Biochemist: How does the starting design, a 68-residue minibinder, sit on probable GH family 25 lysozyme 4 from Dictyostelium discoideum?

The target sequence: FSGVDISQGSSVGDFQCMLNQGFEFAIIRGYMETGQVDPEVVNSIACAREAGVEYVDTYLFPCFNCGNPQDQGPALVNYLSGYNANYGMVWLDIESSDWSGDQSANVAFFEGLISGLQSVGAHIGVYTSASQWIPIMGGYTGGSEFPLWYANWDGVQSFDDFSAFGGWSTPAIKQYNDGGSNCGVGYDFNWYPN

The starting binder: QTITPEIRAEFDRLANAFHDAGGNVNRYGEDTSPEVFEAYAKLFEFMRETYKKMPDVYRALKRELRRR

A model of the two together, with the target as the first chain:
């Protein structure tokens, strides 16, 4: 199965274009590293559903410097619930943005994000890569109880490249490329096996 | 924001050291050699500091590194 992830507001027409290219799922940014819910997320989810995208998730890009890890998940989930948005998973985006050089502090912040999402009943996944997770989290394996969406931009729709890290031995989704642009918005390329 | 000569020179130095040690961000993992791990730690710290000051430059450099 192929799908997209998107950080720009997208229309029904944009998603119809993506469906026509064979993409079958969408993961839409719901929370921005600025500490705010993405103002486009409700409309983009609604447009994806109206276009006929069967699997729609959201992702949370944390604001590490905000210092409120337990609040960010509830801010997103409660906002989406208030508009009756129809989505599945919340993916935590773990990459080198605001994270500190202190791995213990980073782990504590991550656990706060998880606790916050669990408090509102979210279905949690983790987006990362070994080159991001290991410097940020060190030897921590507590994320491995959640499905892994990993990045490796080799352009190949396969898990054959996957090398274990962070306690994950099996990924759920591969982001295999960036730079999709032919449907009116930028998107990245994702795949998982049938 | 644009990549200044100073940023270009430091990124190239750190990225070359990483690759000369045998590193590749697409093959980075738990079994990565200590030499690659040490070189990457320096590159990663540079990338993190670049994000804090110049996020557009960070995104361009991350794209370069991942497309190797």
């Amino acid at each position: 199965f192929s799908g997209v992830d998107i950080s720009q507001g997208s229309s029904v027409g944009d998603f119809q274009c993506m469906l026509n290219q064979g993409f079958e799922f969408a993961i839409i940014r719901g929370y921005m590293e600025t500490g705010q819910v993405d103002p486009e997320v409700v409309n983009s989810i609604a447009c994806a559903r109206e276009a006929g995208v069967e699997y729609v998730d959201t992702y949370l890009f944390p604001c590490f410097n905000c210092g409120n890890p337990q609040d960010q998940g509830p801010a997103l989930v409660n906002y989406l619930s208030g508009y009756n948005a129809n989505y599945g998973m919340v993916w935590l985006d773990i990459e080198s943005s605001d994270w500190s050089g202190d791995q213990s502090a980073n782990v504590a912040f991550f656990e706060g994000l998880i606790s916050g999402l669990q408090s509102v009943g979210a279905h949690i996944g983790v987006y990362t890569s070994a080159s991001q997770w290991i410097p940020i989290m060190g030897g921590y394996t507590g994320g491995s109880e959640f499905p892994l969406w990993y990045a490796n931009w080799d352009g190949v729709q396969s898990f054959d490249d996957f090398s274990a890290f962070g306690g994950w031995s099996t990924p759920a989704i591969k982001q295999y490329n960036d730079g999709g642009s032919n449907c009116g918005v930028g998107y990245d390329f994702n795949w998982y096996p049938n | 924001q644009t990549i200044t000569p100073e940023i270009r020179a430091e990124f190239d130095r750190l990225a070359n050291a990483f690759h000369d040690a045998g590193g590749n961000v697409n093959r980075y993992g738990e079994d990565t050699s200590p030499e690659v791990f040490e070189a990457y730690a320096k590159l990663f710290e540079f990338m993190r500091e670049t994000y804090k000051k110049m996020p557009d430059v960070y995104r361009a450099l991350k794209r370069e590194l991942r497309r190797r």

Structural biologist: A binder loop lays Tyr28 against target Ala130, Ser131 and Ile134. From the binder's second helix, Tyr40 and Phe44 cover target Pro135, while Tyr51 reaches target Glu33. Its third helix offers positive charges to target Glu95 and Asp178. All structures and binding effects here are a model's predictions, plausible but unmeasured.

Biochemist: Does the binder edit Tyr51→His push affinity up or down?

Structural biologist: Down, in the prediction. Tyrosine hydrogen-bonds to target Glu33 and rests against Ser97 and Asp98. Histidine bonds to target Ser96 and Asp98 instead, but its smaller, more polar ring may fill the site less well.

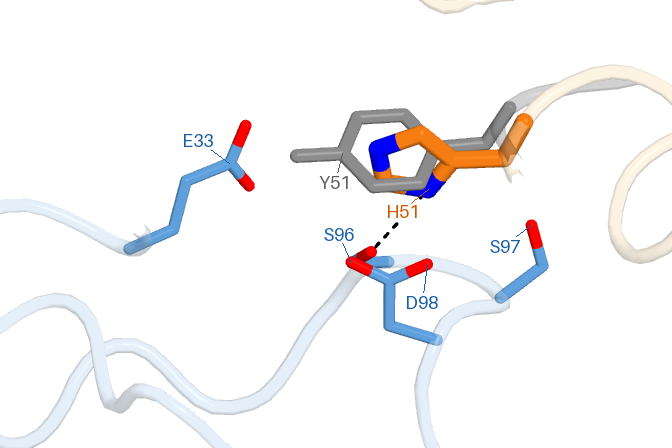
Tyr51→His near target Glu33, Ser96, Ser97 and Asp98, with the old side chain gray, the new orange and target residues blue. Each close-up shows one of several predicted models, with close polar atoms joined by dashes; the text counts only contacts that most of the models share.

Biochemist: Judge Tyr28→Phe: does binding drop?

Structural biologist: Yes, predicted binding drops. Tyr28 lies on target Ala130, Ser131 and Ile134, and without its hydroxyl the binder cannot be placed reliably. That suggests the hydroxyl matters, though no hydrogen bond explains why.

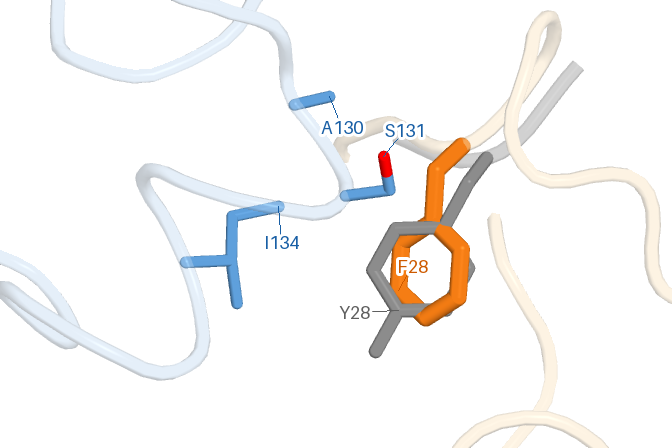
Tyr28→Phe beside target Ala130, Ser131 and Ile134.

Biochemist: Glu30→Phe/Tyr40→Val/Tyr51→Asn: keep or toss?

Structural biologist: Toss; modelled binding is far worse, with no dependable pose. The edits replace a glutamate touching target Ala164 and Phe165, and two tyrosines bonded to the target's Ser131 backbone and Glu33. Their effects cannot be separated.

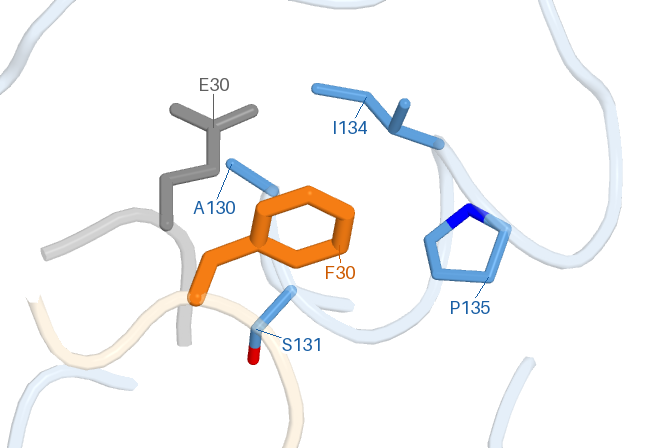
Glu30→Phe near target Ala130, Ser131, Ile134 and Pro135, with the earlier binder superimposed.

Biochemist: True or false: Arg27→Gln/Thr32→Ser/Glu38→Asp binds less tightly than the starting design.

Structural biologist: False; it is predicted to bind more tightly and becomes the working design. None of these positions touches the target steadily, before or after. Binder Glu30 gains contact with target Ile134, but that hardly explains the improvement.

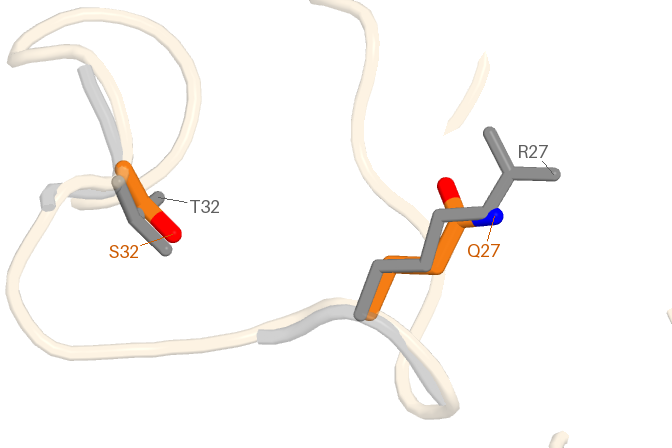
Arg27→Gln and Thr32→Ser on the binder.

Biochemist: Which way does Tyr28→Asn/Phe44→Ser/Lys62→Ser move affinity?

Structural biologist: Far down, as computed, leaving the placement uncertain. Small polar groups replace two rings that cover the target helix around Ile134 and Pro135, and serine cannot replicate lysine's salt bridge to target Glu95. Any of these losses could matter.

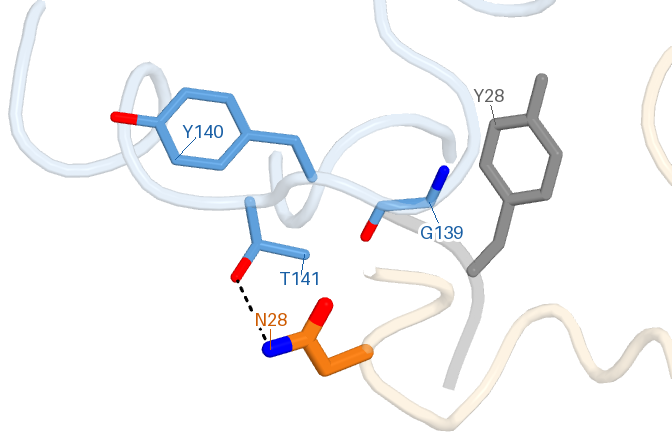
Tyr28→Asn near target Gly139, Tyr140 and Thr141, with the earlier binder superimposed.

Biochemist: Does binding fall with Gly29→Tyr/Tyr40→Asn/Arg67→Asn?

Structural biologist: Yes, steeply in the model, and no convincing pose emerges. Binder Gly29 only grazes target Ala130 and Ile134, so tyrosine might crowd that loop. The binder also gives up Tyr40's ring and Arg67's charge, which pairs with target Asp178.

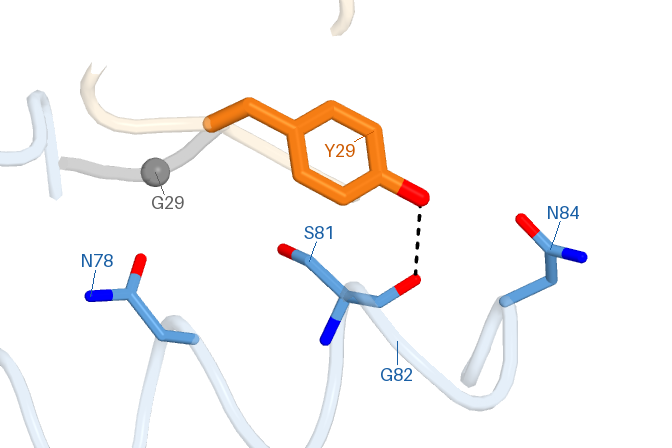
Gly29→Tyr near target Asn78, Ser81, Gly82 and Asn84, with the earlier binder superimposed.

Biochemist: Would you keep Glu30→Trp/Tyr40→Gln/Tyr51→Asn?

Structural biologist: Toss it; expected binding is much weaker. Binder Glu30 hydrogen-bonds to the target's Gly166 backbone, and the tyrosines lie against target Pro135 and Ser97. Amides probably cannot replace those broad surfaces, but the new pose is too uncertain to interpret.

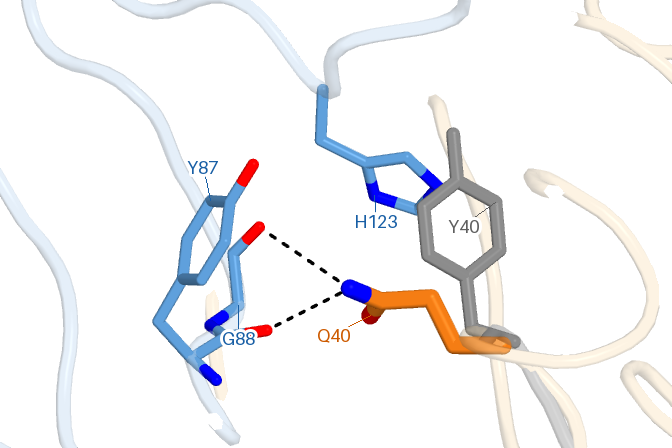
Tyr40→Gln near target Tyr87, Gly88 and His123, with the earlier binder superimposed.

Biochemist: True or false: Asn26→Tyr/Tyr40→Asp/Lys52→Asn loosens binding.

Structural biologist: True, greatly, by prediction, and the binder has no clear placement. Its Asn26 touches target Asn152, while its Lys52 has no steady partner. Aspartate at 40 would put a charge against the target's nonpolar Pro135, plausibly a poor match.

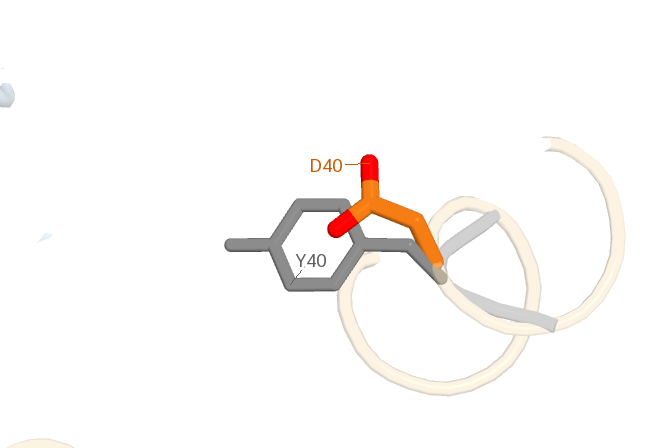
Tyr40→Asp, with the earlier binder superimposed.

Biochemist: And Asn26→Tyr alone, up or down?

Structural biologist: Far down in predicted affinity, again without a trustworthy pose. This edit is damaging by itself, perhaps because the ring is too bulky beside target Asn152. The previous result therefore cannot be pinned on Tyr40→Asp.

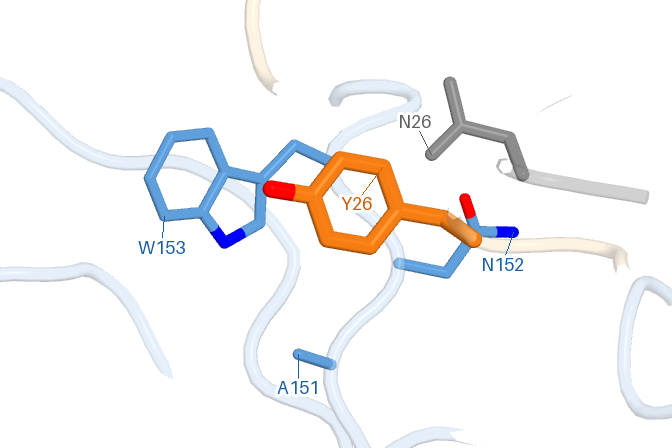
Asn26→Tyr beside target Ala151, Asn152 and Trp153.

Biochemist: Judge Thr2→Glu: does binding suffer?

Structural biologist: No, computed binding holds about steady, and the working design retains threonine. Neither residue has a lasting target contact. Small contact gains and losses elsewhere bring no clear advantage.

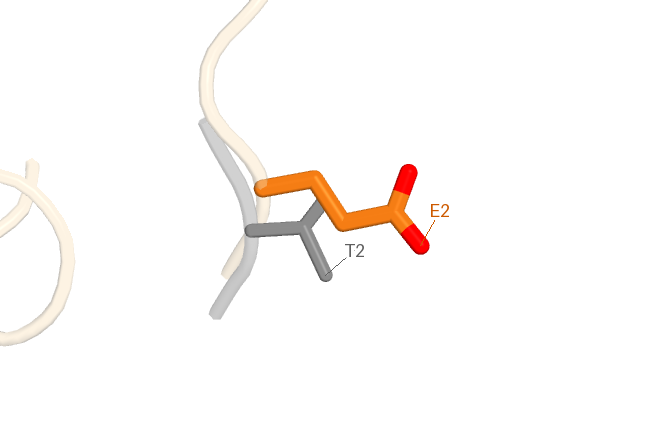
Thr2→Glu on the binder.

Biochemist: Asn26→Thr/Phe37→Met/Arg48→Ser: keep or toss?

Structural biologist: Toss; predicted binding worsens. Threonine only brushes target Asn152, methionine loses phenylalanine's faint contact with target Ile134, and position 48 shifts its hydrogen bond from the backbone of target Trp99 to that of Ser97. Thinner packing on the target helix may outweigh new contacts from the binder's third helix.

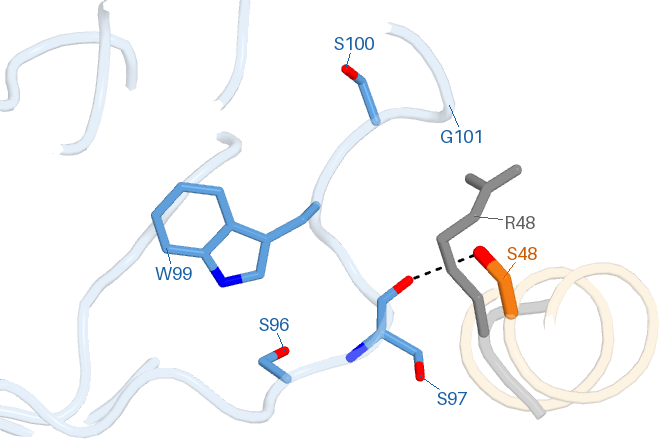
Arg48→Ser near target Ser96, Ser97, Trp99 and Ser100.

Biochemist: True or false: Lys42→Pro/Met54→Leu/Lys62→Arg binds less tightly than the working design.

Structural biologist: False; modelled binding tightens, and all three edits carry forward. Arginine preserves the salt bridge to target Glu95, while positions 42 and 54 still lack steady target contacts. Proline usually strains a helix, and the contacts leave this gain unexplained.

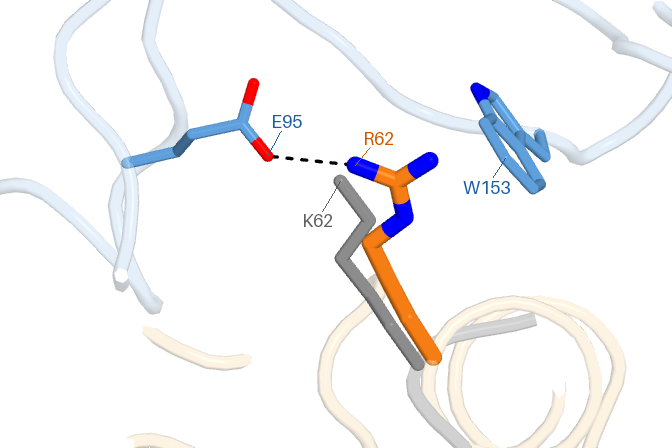
Lys62→Arg near target Glu95 and Trp153.

Biochemist: What is your opinion of Tyr51→Phe, up or down?

Structural biologist: Slightly up, by prediction, so it joins the working design. The hydrogen bond to target Glu33 goes, but the ring still touches target Glu33 and Ser97 and now meets Phe61. The ring seems to matter more than the hydroxyl here.

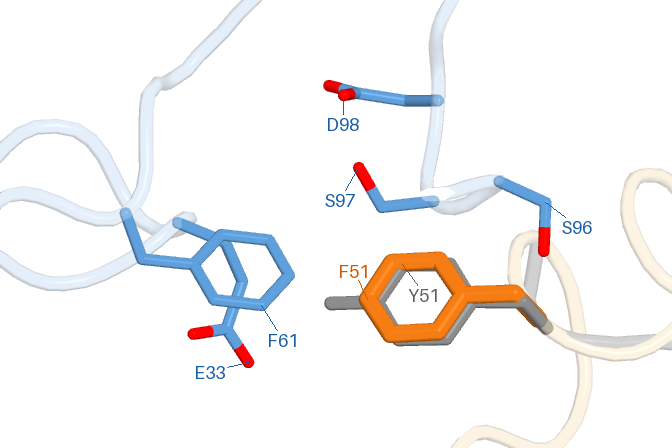
Tyr51→Phe among target Glu33, Phe61, Ser97 and Asp98.

Biochemist: Does binding drop with Asn16→Asp/Phe51→Gln/Arg62→Lys?

Structural biologist: Yes, computed binding drops sharply. Glutamine bonds to the backbone of target Ser96 and Ser97 but leaves Glu33 and Phe61, and binder Phe44 loses target Gln132 and Ile136. Position 16 has no steady contact and lysine keeps the salt bridge, so I suspect the missing ring, though this candidate doesn't isolate it.

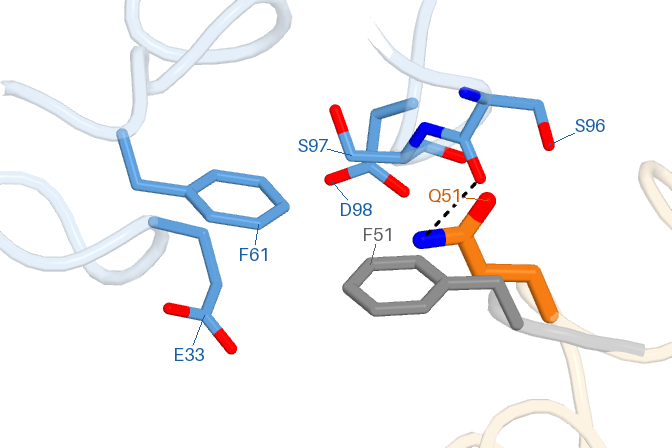
Phe51→Gln among target Glu33, Phe61, Ser96 and Ser97.

Biochemist: Keep or toss Tyr40→Gln/Phe44→Leu/Arg63→Lys?

Structural biologist: Toss; expected binding is far poorer, and the pose is unresolved. Both rings over target Pro135 disappear, a likely cost. Lysine retains the charge of binder Arg63, but might not reproduce its fit against target Trp153 and Asp178.

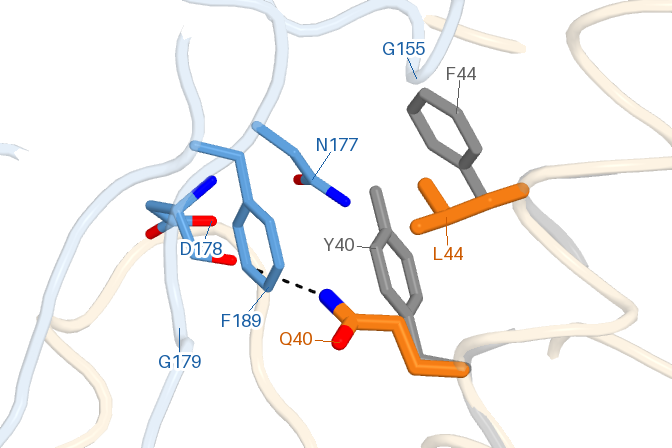
Phe44→Leu and Tyr40→Gln near target Asn177, Asp178 and Phe189, with the earlier binder superimposed.

Biochemist: True or false: Val25→Pro weakens binding.

Structural biologist: True, and the predicted loss is large. Valine's packing against target Ser131 gives way to a backbone hydrogen bond. Binder Phe51 also loses target Phe61, and binder Arg63 its salt bridge to target Asp178, so a stiffer loop may shift the whole interface.

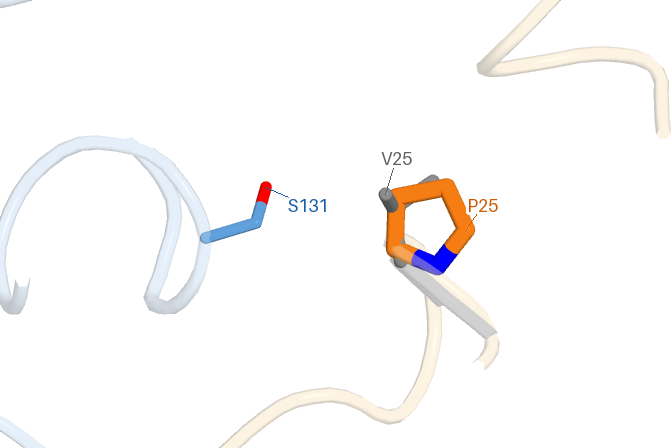
Val25→Pro beside target Ser131.

Biochemist: Does Asn16→Asp/Phe51→Tyr/Tyr58→Gln push affinity up or down?

Structural biologist: Slightly up in the model, making this candidate the working design. Tyr51 regains its hydrogen bond to target Glu33, Gln58 keeps the bond to target Ser96 but not Glu95, and Asp16 has no steady partner. Binder Arg62 adds packing against target Glu95. No single edit can take the credit.

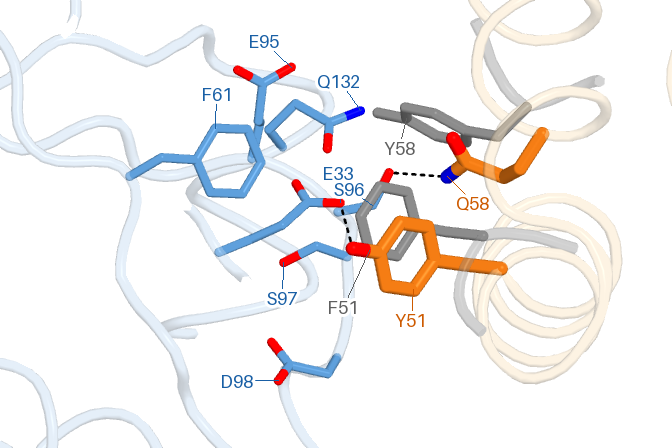
Phe51→Tyr and Tyr58→Gln near target Glu33, Phe61, Glu95 and Ser96.

Biochemist: Which design comes out best overall?

Structural biologist: That one, with far better predicted binding than the start. It carries Asn16→Asp/Arg27→Gln/Thr32→Ser/Glu38→Asp/Lys42→Pro/Met54→Leu/Tyr58→Gln/Lys62→Arg, and its interface is modelled with confidence.

Its sequence: QTITPEIRAEFDRLADAFHDAGGNVNQYGEDSSPEVFDAYAPLFEFMRETYKKLPDVQRALRRELRRR

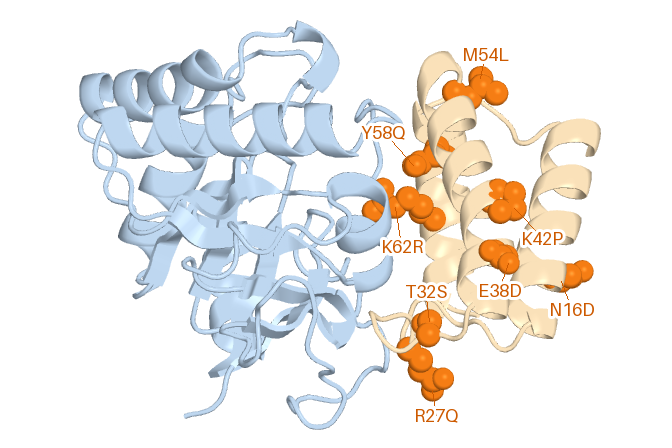
The final complex, with the target pale blue, the binder pale orange and side chains that differ from the start as orange spheres.

Biochemist: So what does this target want from a binder?

Structural biologist: The predictions favor aromatic cover for the target helix from Ala130 to Ile136, supplied by binder Tyr28, Tyr40 and Phe44. Even phenylalanine falls short at 28, while the evidence for 40 and 44 comes only from combined edits. At binder position 51, beside target Glu33 and Ser97, they favor tyrosine or phenylalanine.

The best design also sets Arg59, Arg62, Arg63 and Arg67 against the target's acidic Glu33, Glu95 and Asp178, although no candidate tests those charges alone. On the binder, the predictions argue against proline at 25, a bulky ring at 26, and trading the rings at 28, 40, 44 or 51 for smaller polar side chains, even ones that make new hydrogen bonds.